Biochemist: The target is the S1 motif domain of polyribonucleotide nucleotidyltransferase from Sphingopyxis alaskensis: GKIYDGKVVNLVDFGAFVNFMGGKDGLVHVSEIRNERVEKVADVLSEGQDVKVKVLEIDPRGKVRLSMR

The starting binder is a nanobody: EVQLVESGGGLVQPGGSLTLSCAASGFTVDDNIMAWYRQAPGKKRELVAGILWDGLLQYMDSVKGRFTISRDNAKNSVYLQMNSLRAEDTAVYYCATTPDTRTGGYIRYGGPLWGQGTLVTVSS

A model of the two together, with the target as the first chain:
Amino acid sequence: GKIYDGKVVNLVDFGAFVNFMGGKDGLVHVSEIRNERVEKVADVLSEGQDVKVKVLEIDPRGKVRLSMR
Amino acid sequence: EVQLVESGGGLVQPGGSLTLSCAASGFTVDDNIMAWYRQAPGKKRELVAGILWDGLLQYMDSVKGRFTISRDNAKNSVYLQMNSLRAEDTAVYYCATTPDTRTGGYIRYGGPLWGQGTLVTVSS
Repeated sequence: GKIYDGKVVNLVDFGAFVNFMGGKDGLVHVSEIRNERVEKVADVLSEGQDVKVKVLEIDPRGKVRLSMR
Repeated sequence: EVQLVESGGGLVQPGGSLTLSCAASGFTVDDNIMAWYRQAPGKKRELVAGILWDGLLQYMDSVKGRFTISRDNAKNSVYLQMNSLRAEDTAVYYCATTPDTRTGGYIRYGGPLWGQGTLVTVSS
């Protein structure tokens, strides 16, 4: 996996939506934020934060799963 | 129009089981993030279980092994099977979705959309 620069656009209970590749959004599930357990997304991420992400999966409808691990 | 209608709540004894159902309209459940939340009186609404578009499951720790989220794409419905119920599970249970309203590869998140809820009471 290639690593992309991304920016956190929204935090939710199950993870964070991250914009990468100049307008493509994907989901970093809470289990993919850190190697250790993350209890609250807002404890470790903030909206507008620059992050590094890998693409895990793109489904046929274009929905993207990302990882920060 | 997006609607979520929960059903299946009721009064049950500790150790009992219930199946909650959520009928969705205006969107497809397999194209969205679907979740069950609950809210007990005087407490904040909390995530109970979720299912992503690709089938990844998430459960709060206190319900793991007792609750199962599932979906039926043909009926456009999501279910919560609740087993080994405890008094602490008493709450109004809400079906929720985080719809993807963008076309062309953008995902815009505007917050969860909620149903009206179904009451589960676990009492002797």

How does it sit?

Structural biologist: All structures and binding effects here are predicted by computation, not measured. Numbering runs sequentially along each chain, without an antibody scheme.

The binder's Ile33, in CDR1, rests on target Phe14 and Phe17. In CDR2, Trp53 lies against target Leu27, Asp59, Lys63 and Arg65, while Gln58 hydrogen-bonds to target His29. CDR3 brings Thr98 and Tyr109 onto Phe17, and framework residues Tyr37 and Leu47 meet target Asp13. Binder aspartates form salt bridges with the target's Arg37, Arg61, Lys63 and Arg65.

Biochemist: Each step modifies the best design so far, the parent sequence. What does W53Y+D54L+I107L do?

Structural biologist: It is predicted to be harmful, so the parent sequence stays. No reliable pose emerges to explain why. The replacements shrink the binder's Trp53 ring and remove Asp54's salt bridge to target Arg65, either of which could matter.

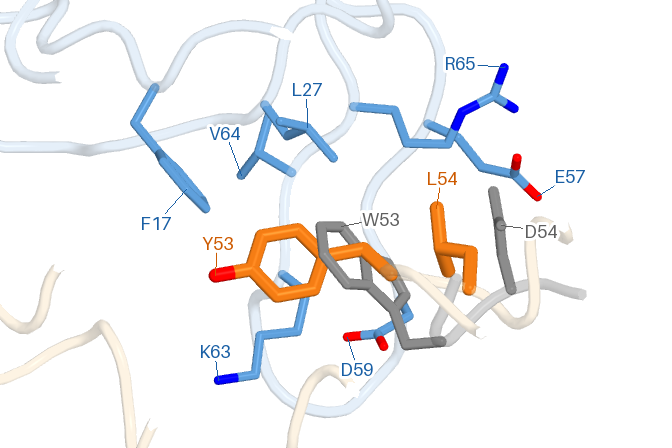
W53Y+D54L near target Leu27, Lys63 and Arg65, with old side chains gray, new ones orange and target residues blue. The close-ups each come from a single predicted structure, whose polar contacts are dashed; a bond that most other predictions lack is treated as absent in the text.

Biochemist: And R102G+G105S+Y106F+Y109R, all in CDR3?

Structural biologist: That is predicted to be harmless but no advance, and is not kept. Binder residue 109 leaves target Phe17 for a salt bridge with Glu47 and a hydrogen bond to the Val9 backbone. Those polar contacts may offset the lost packing, including binder Tyr106's against target Gly23.

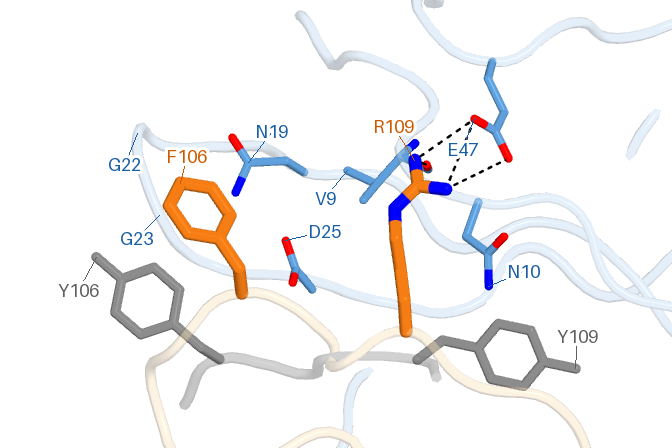
Y106F+Y109R with target Val9, Gly23, Asp25 and Glu47.

Biochemist: What about D31T+W53F+D100E?

Structural biologist: It is computed to be unfavorable, and the binder's placement becomes uncertain. Threonine cannot reproduce binder Asp31's salt bridges to target Arg61 and Lys63, but the other replacements also alter Lys63's partners, so the cause stays open.

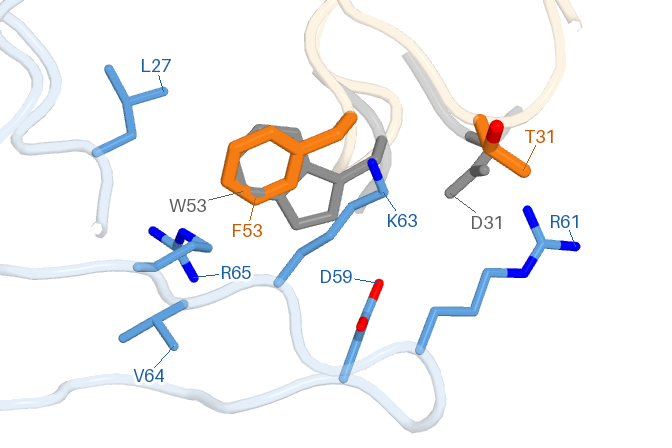
D31T+W53F with target Leu27, Arg61 and Lys63.

Biochemist: How does Q58T+T98V+T103V+Y106H fare?

Structural biologist: The modelled interface improves, and this becomes the parent sequence. Binder Thr58 keeps glutamine's contacts with target Phe14 and His29 using a shorter, less flexible side chain, and Val98 offers target Phe17 a wholly nonpolar neighbour. Binder His106 reaches target Lys24 as well as Gly23, while Val103 has no lasting contact. A backbone hydrogen bond appears between binder Ile107 and target Asp25, although CDR1 loses some charge pairing. No replacement can be credited alone.

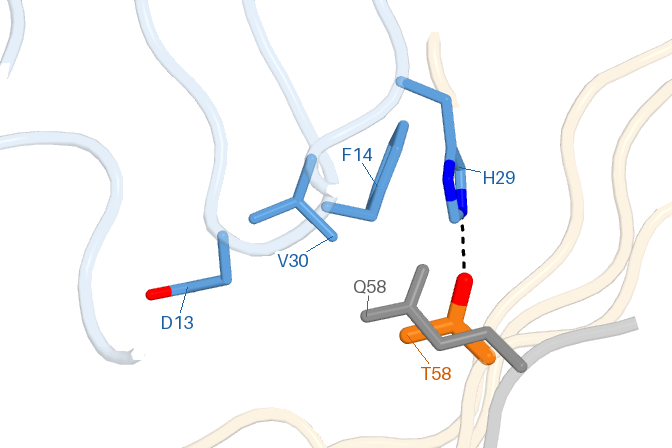
Q58T beside target Phe14 and His29.

Biochemist: What follows from T28S+H106G+I107V?

Structural biologist: This step is predicted to be helpful and is carried forward. Binder Val107 retains the backbone bond to target Asp25 and now nestles against Lys63. Binder Gly106 gives up histidine's packing, but its flexibility may help the loop settle. Ser28, in CDR1, stays off the interface.

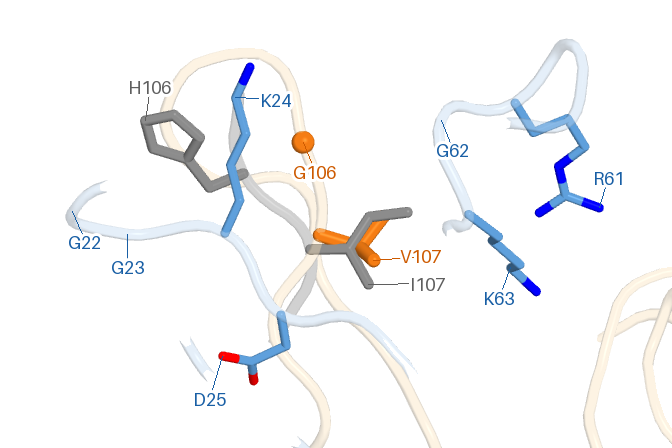
H106G+I107V with target Lys24, Asp25 and Lys63.

Biochemist: And W53E+R108K+Y109R?

Structural biologist: The modelled interface deteriorates sharply. The pose shifts, and binder Glu53 puts a negative charge near target Asp59 while abandoning Leu27, Val64 and Arg65. Binder residues 108 and 109 both leave target Asp25, and 109 also leaves Phe17. Repulsion and lost aromatic packing probably combine.

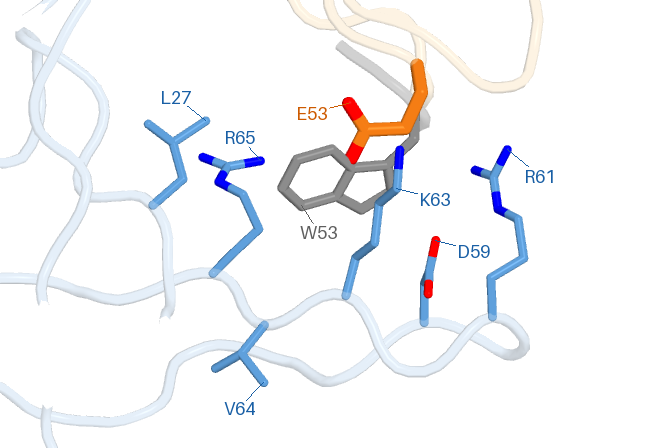
W53E among target Leu27, Asp59, Arg61 and Lys63.

Biochemist: What of W53F+T58S+V103T+G111N?

Structural biologist: It is computed to be strongly unfavorable. Binder Phe53 misses target Asp59 and Val64, which tryptophan reaches, and Ser58 only grazes target Phe14 and His29. A new hydrogen bond from binder Thr103 to the target's Gly23 backbone apparently cannot compensate. Even conservative replacements can leave a surface uncovered.

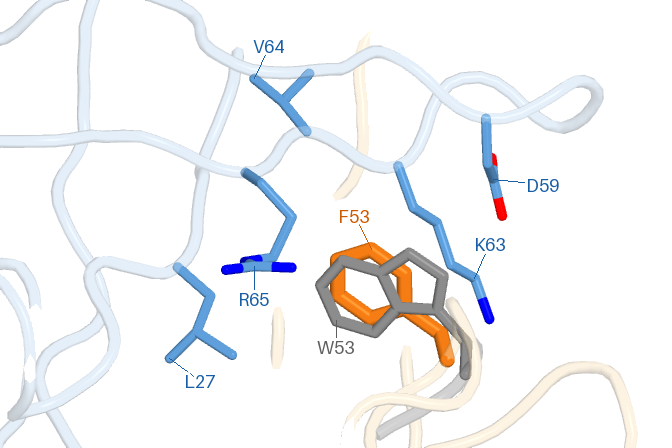
W53F with target Leu27, Asp59, Val64 and Arg65.

Biochemist: How about G105A+R108V+Y109E?

Structural biologist: That is predicted to be very harmful. The binder shifts, and none of the new residues holds a contact. Binder Tyr109's packing on target Phe17 and Asp25 disappears, as does Arg108's on Asp25. Glutamate is plausibly a poor match for an aromatic ring beside an acid.

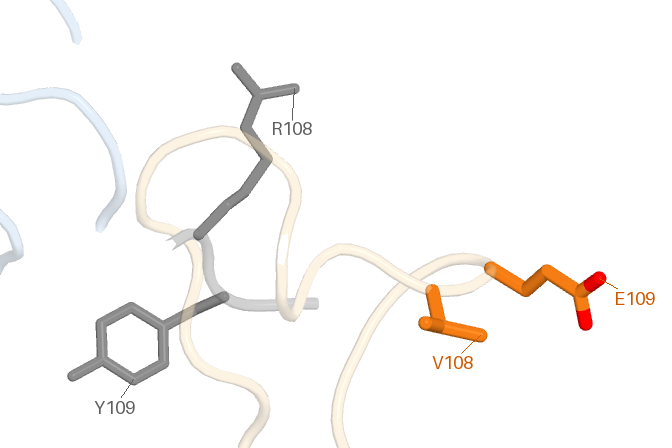
R108V+Y109E, with the old binder laid onto the new pose and no target residue near enough to draw.

Biochemist: What happens with I33V+G104D+V107I+G110S?

Structural biologist: The modelled interface deteriorates. Binder Val33, a carbon shorter than isoleucine, keeps target Phe14 but loses Phe17. Restoring binder Ile107 preserves the backbone bond to target Asp25 but forfeits packing on Lys63. The other replaced positions remain peripheral, so those losses are the likelier causes.

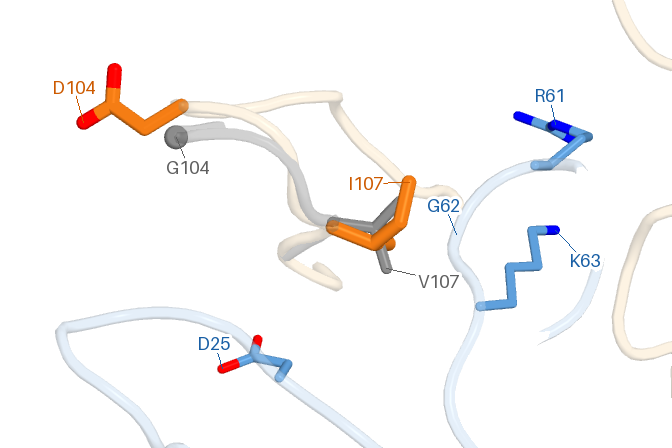
G104D+V107I near target Asp25 and Lys63.

Biochemist: And L52Q+W53F+G111V?

Structural biologist: This step is computed to be highly unfavorable. In CDR2, Gln52 trades target Phe14 for His29, Phe53 retains only target Lys63 and Arg65, and Thr58 also comes off Phe14. The loop seems to lose its hydrophobic footing. Binder residue 111 still just brushes target Asn10.

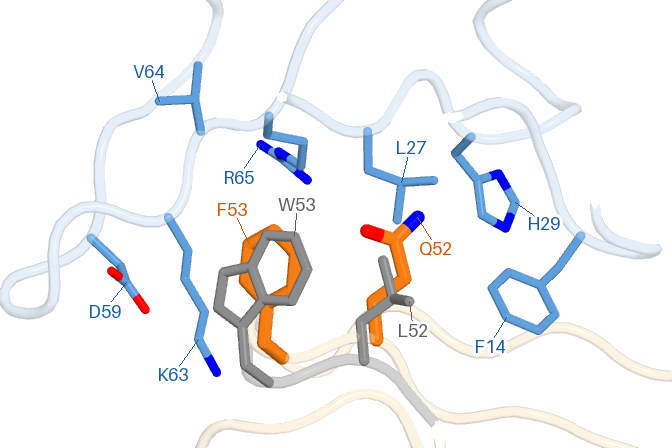
L52Q+W53F with target Phe14, Leu27, His29 and Arg65.

Biochemist: What does D100L+V107L give?

Structural biologist: It is predicted to be harmful. Binder Leu100 touches target Phe17 and Lys63 but sacrifices the salt bridge to that lysine. Binder Leu107 loses both the backbone bond to target Asp25 and close contact with Lys63. Extra hydrophobic surface appears not to replace these specific interactions.

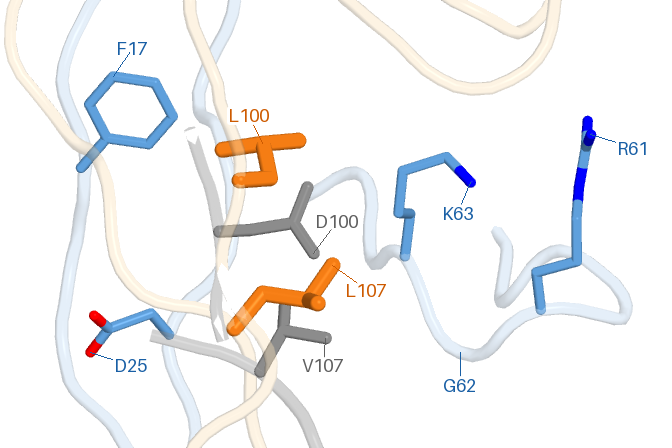
D100L+V107L with target Phe17, Asp25 and Lys63.

Biochemist: And L56I+T58Y, in CDR2?

Structural biologist: The modelled interface deteriorates markedly. Binder Ile56 no longer rests on target His29, and Tyr58 loses threonine's hydrogen bond to that histidine along with its contact with target Phe14. Tyrosine may be too bulky here, though its effect cannot be separated from isoleucine's.

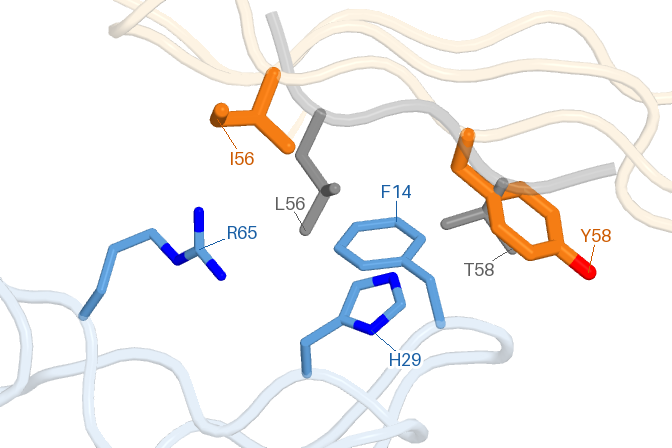
L56I+T58Y with target Phe14, His29 and Arg65.

Biochemist: How does L56Y+V98L+G105W+P112N turn out?

Structural biologist: It is predicted to be severely harmful. Binder Tyr56 gains a hydrogen bond to target Ser31 and contact with Arg65, but the pose moves. In CDR3, Leu98 leaves target Phe17, and Val107 loses its hold on target Asp25 and Lys63. One loop's gain seems outweighed by another's loss.

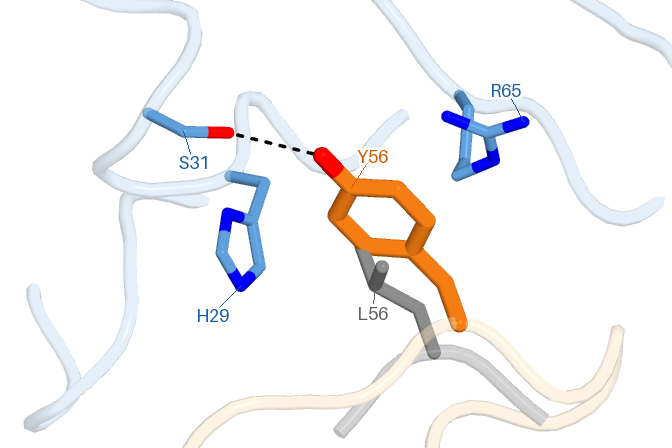
L56Y with target His29, Ser31 and Arg65.

Biochemist: What about G106L+G110Y?

Structural biologist: The pair is computed to be unfavorable. Binder Leu106 settles against target Gly23 and Lys24, but neighbouring Val107 comes away from target Lys63, and binder Tyr110 finds no stable partner. The glycines may permit a loop shape that larger residues disturb.

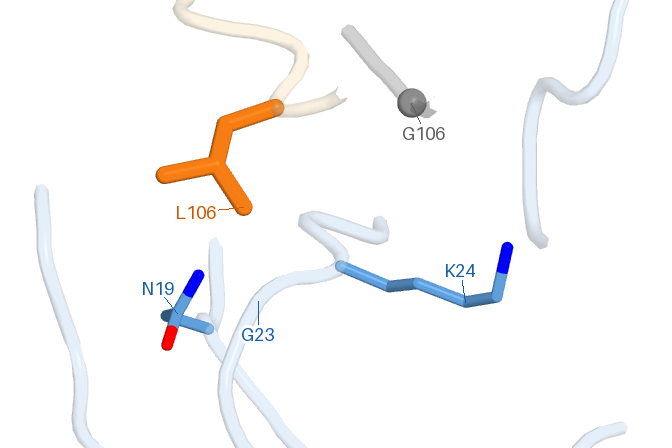
G106L near target Asn19, Gly23 and Lys24, with the old binder laid onto the new pose.

Biochemist: And V98I+P112F?

Structural biologist: That is computed to be favorable, and both replacements join the parent sequence. Binder Ile98 keeps target Phe17 with a slightly larger side chain. Binder Phe112 reaches target Val12, whereas proline has no lasting contact, and framework Tyr37 regains its hydrogen bond to target Asp13. Broader coverage of the hydrophobic face is a reasonable explanation.

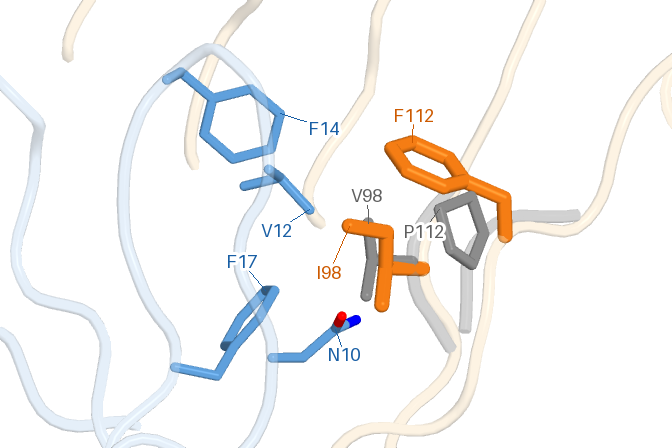
V98I+P112F with target Val12, Phe14 and Phe17.

Biochemist: What comes of L57I+T58V+G105R+G106T?

Structural biologist: The modelled interface deteriorates greatly. Binder Val58 resembles threonine in shape and still meets target Phe14, but lacks the hydroxyl for bonding to His29. That suggests the bond matters. However, as binder Thr106 gains target Lys24, Val107 loses target Lys63, which may contribute too.

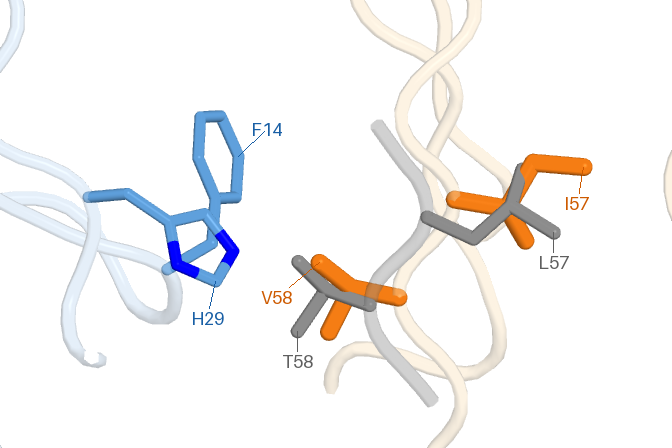
L57I+T58V beside target Phe14 and His29.

Biochemist: How about I98L+G106Y?

Structural biologist: This step is predicted to be harmful. Binder Leu98 still touches target Phe17, but binder Val107 and Tyr109 both lose their hydrogen bonds to target Asp25. Binder Tyr106 makes only glancing contact and may distort that stretch of CDR3.

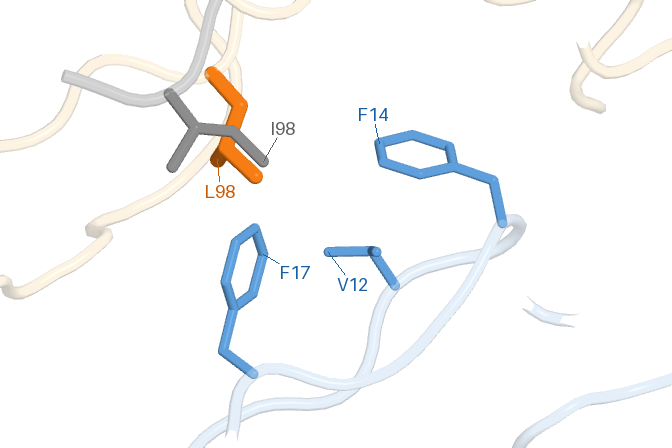
I98L with target Val12, Phe14 and Phe17.

Biochemist: And D31P+L56T+V103L?

Structural biologist: It is computed to be very unfavorable. There is no dependable pose, so any explanation is tentative. Binder Asp31 supplies a salt bridge to target Arg61 and a backbone hydrogen bond to Lys63, and proline removes the charge while constraining the backbone. Binder Leu56's contact with target His29 is also at risk.

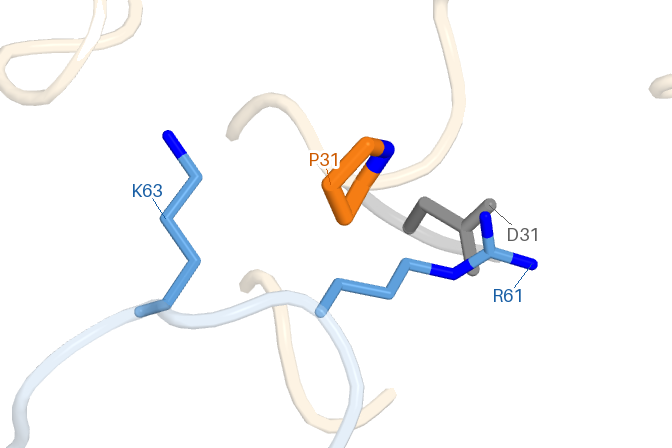
D31P near target Arg61 and Lys63.

Biochemist: Which design is best overall?

Structural biologist: The one carrying T28S+Q58T+T98I+T103V+Y106G+I107V+P112F. It is predicted to be far better than the start, with a confidently modelled interface: EVQLVESGGGLVQPGGSLTLSCAASGFSVDDNIMAWYRQAPGKKRELVAGILWDGLLTYMDSVKGRFTISRDNAKNSVYLQMNSLRAEDTAVYYCATIPDTRVGGGVRYGGFLWGQGTLVTVSS

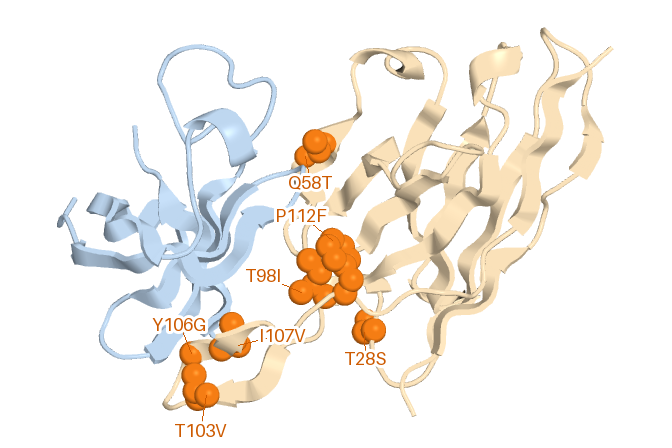
The final complex, with the target pale blue, the binder pale orange and side chains that differ from the start as orange spheres.

Biochemist: So what does this target want from a binder?

Structural biologist: Replacements always come in groups here, so individual preferences are inferences. The predictions favor nonpolar cover for the target's Val12, Phe14, Phe17 and Leu27, supplied by binder Ile33, Leu47, Leu52, Trp53, Tyr109 and Phe112, with a beta-branched isoleucine or valine at 98. Tryptophan at 53 also spans to target Lys63 and Arg65, and every step replacing it fares worse.

Around target His29, they favor binder Leu56 and a threonine at 58, which both packs and hydrogen-bonds. In CDR3, they favor flexible Gly106 and compact Val107, with Val107 and Tyr109 bonded to target Asp25. Binder aspartates at 31, 54, 61 and 100 complement the target's Arg61, Arg65, Arg37 and Lys63, respectively.

They disfavor shrinking binder Trp53, putting acids at 53 or 109 near the target's aspartates, and losing the hydrogen bond at 58. They also disfavor extra CDR3 bulk that gains a local contact while loosening the loop from target Asp25 or Lys63.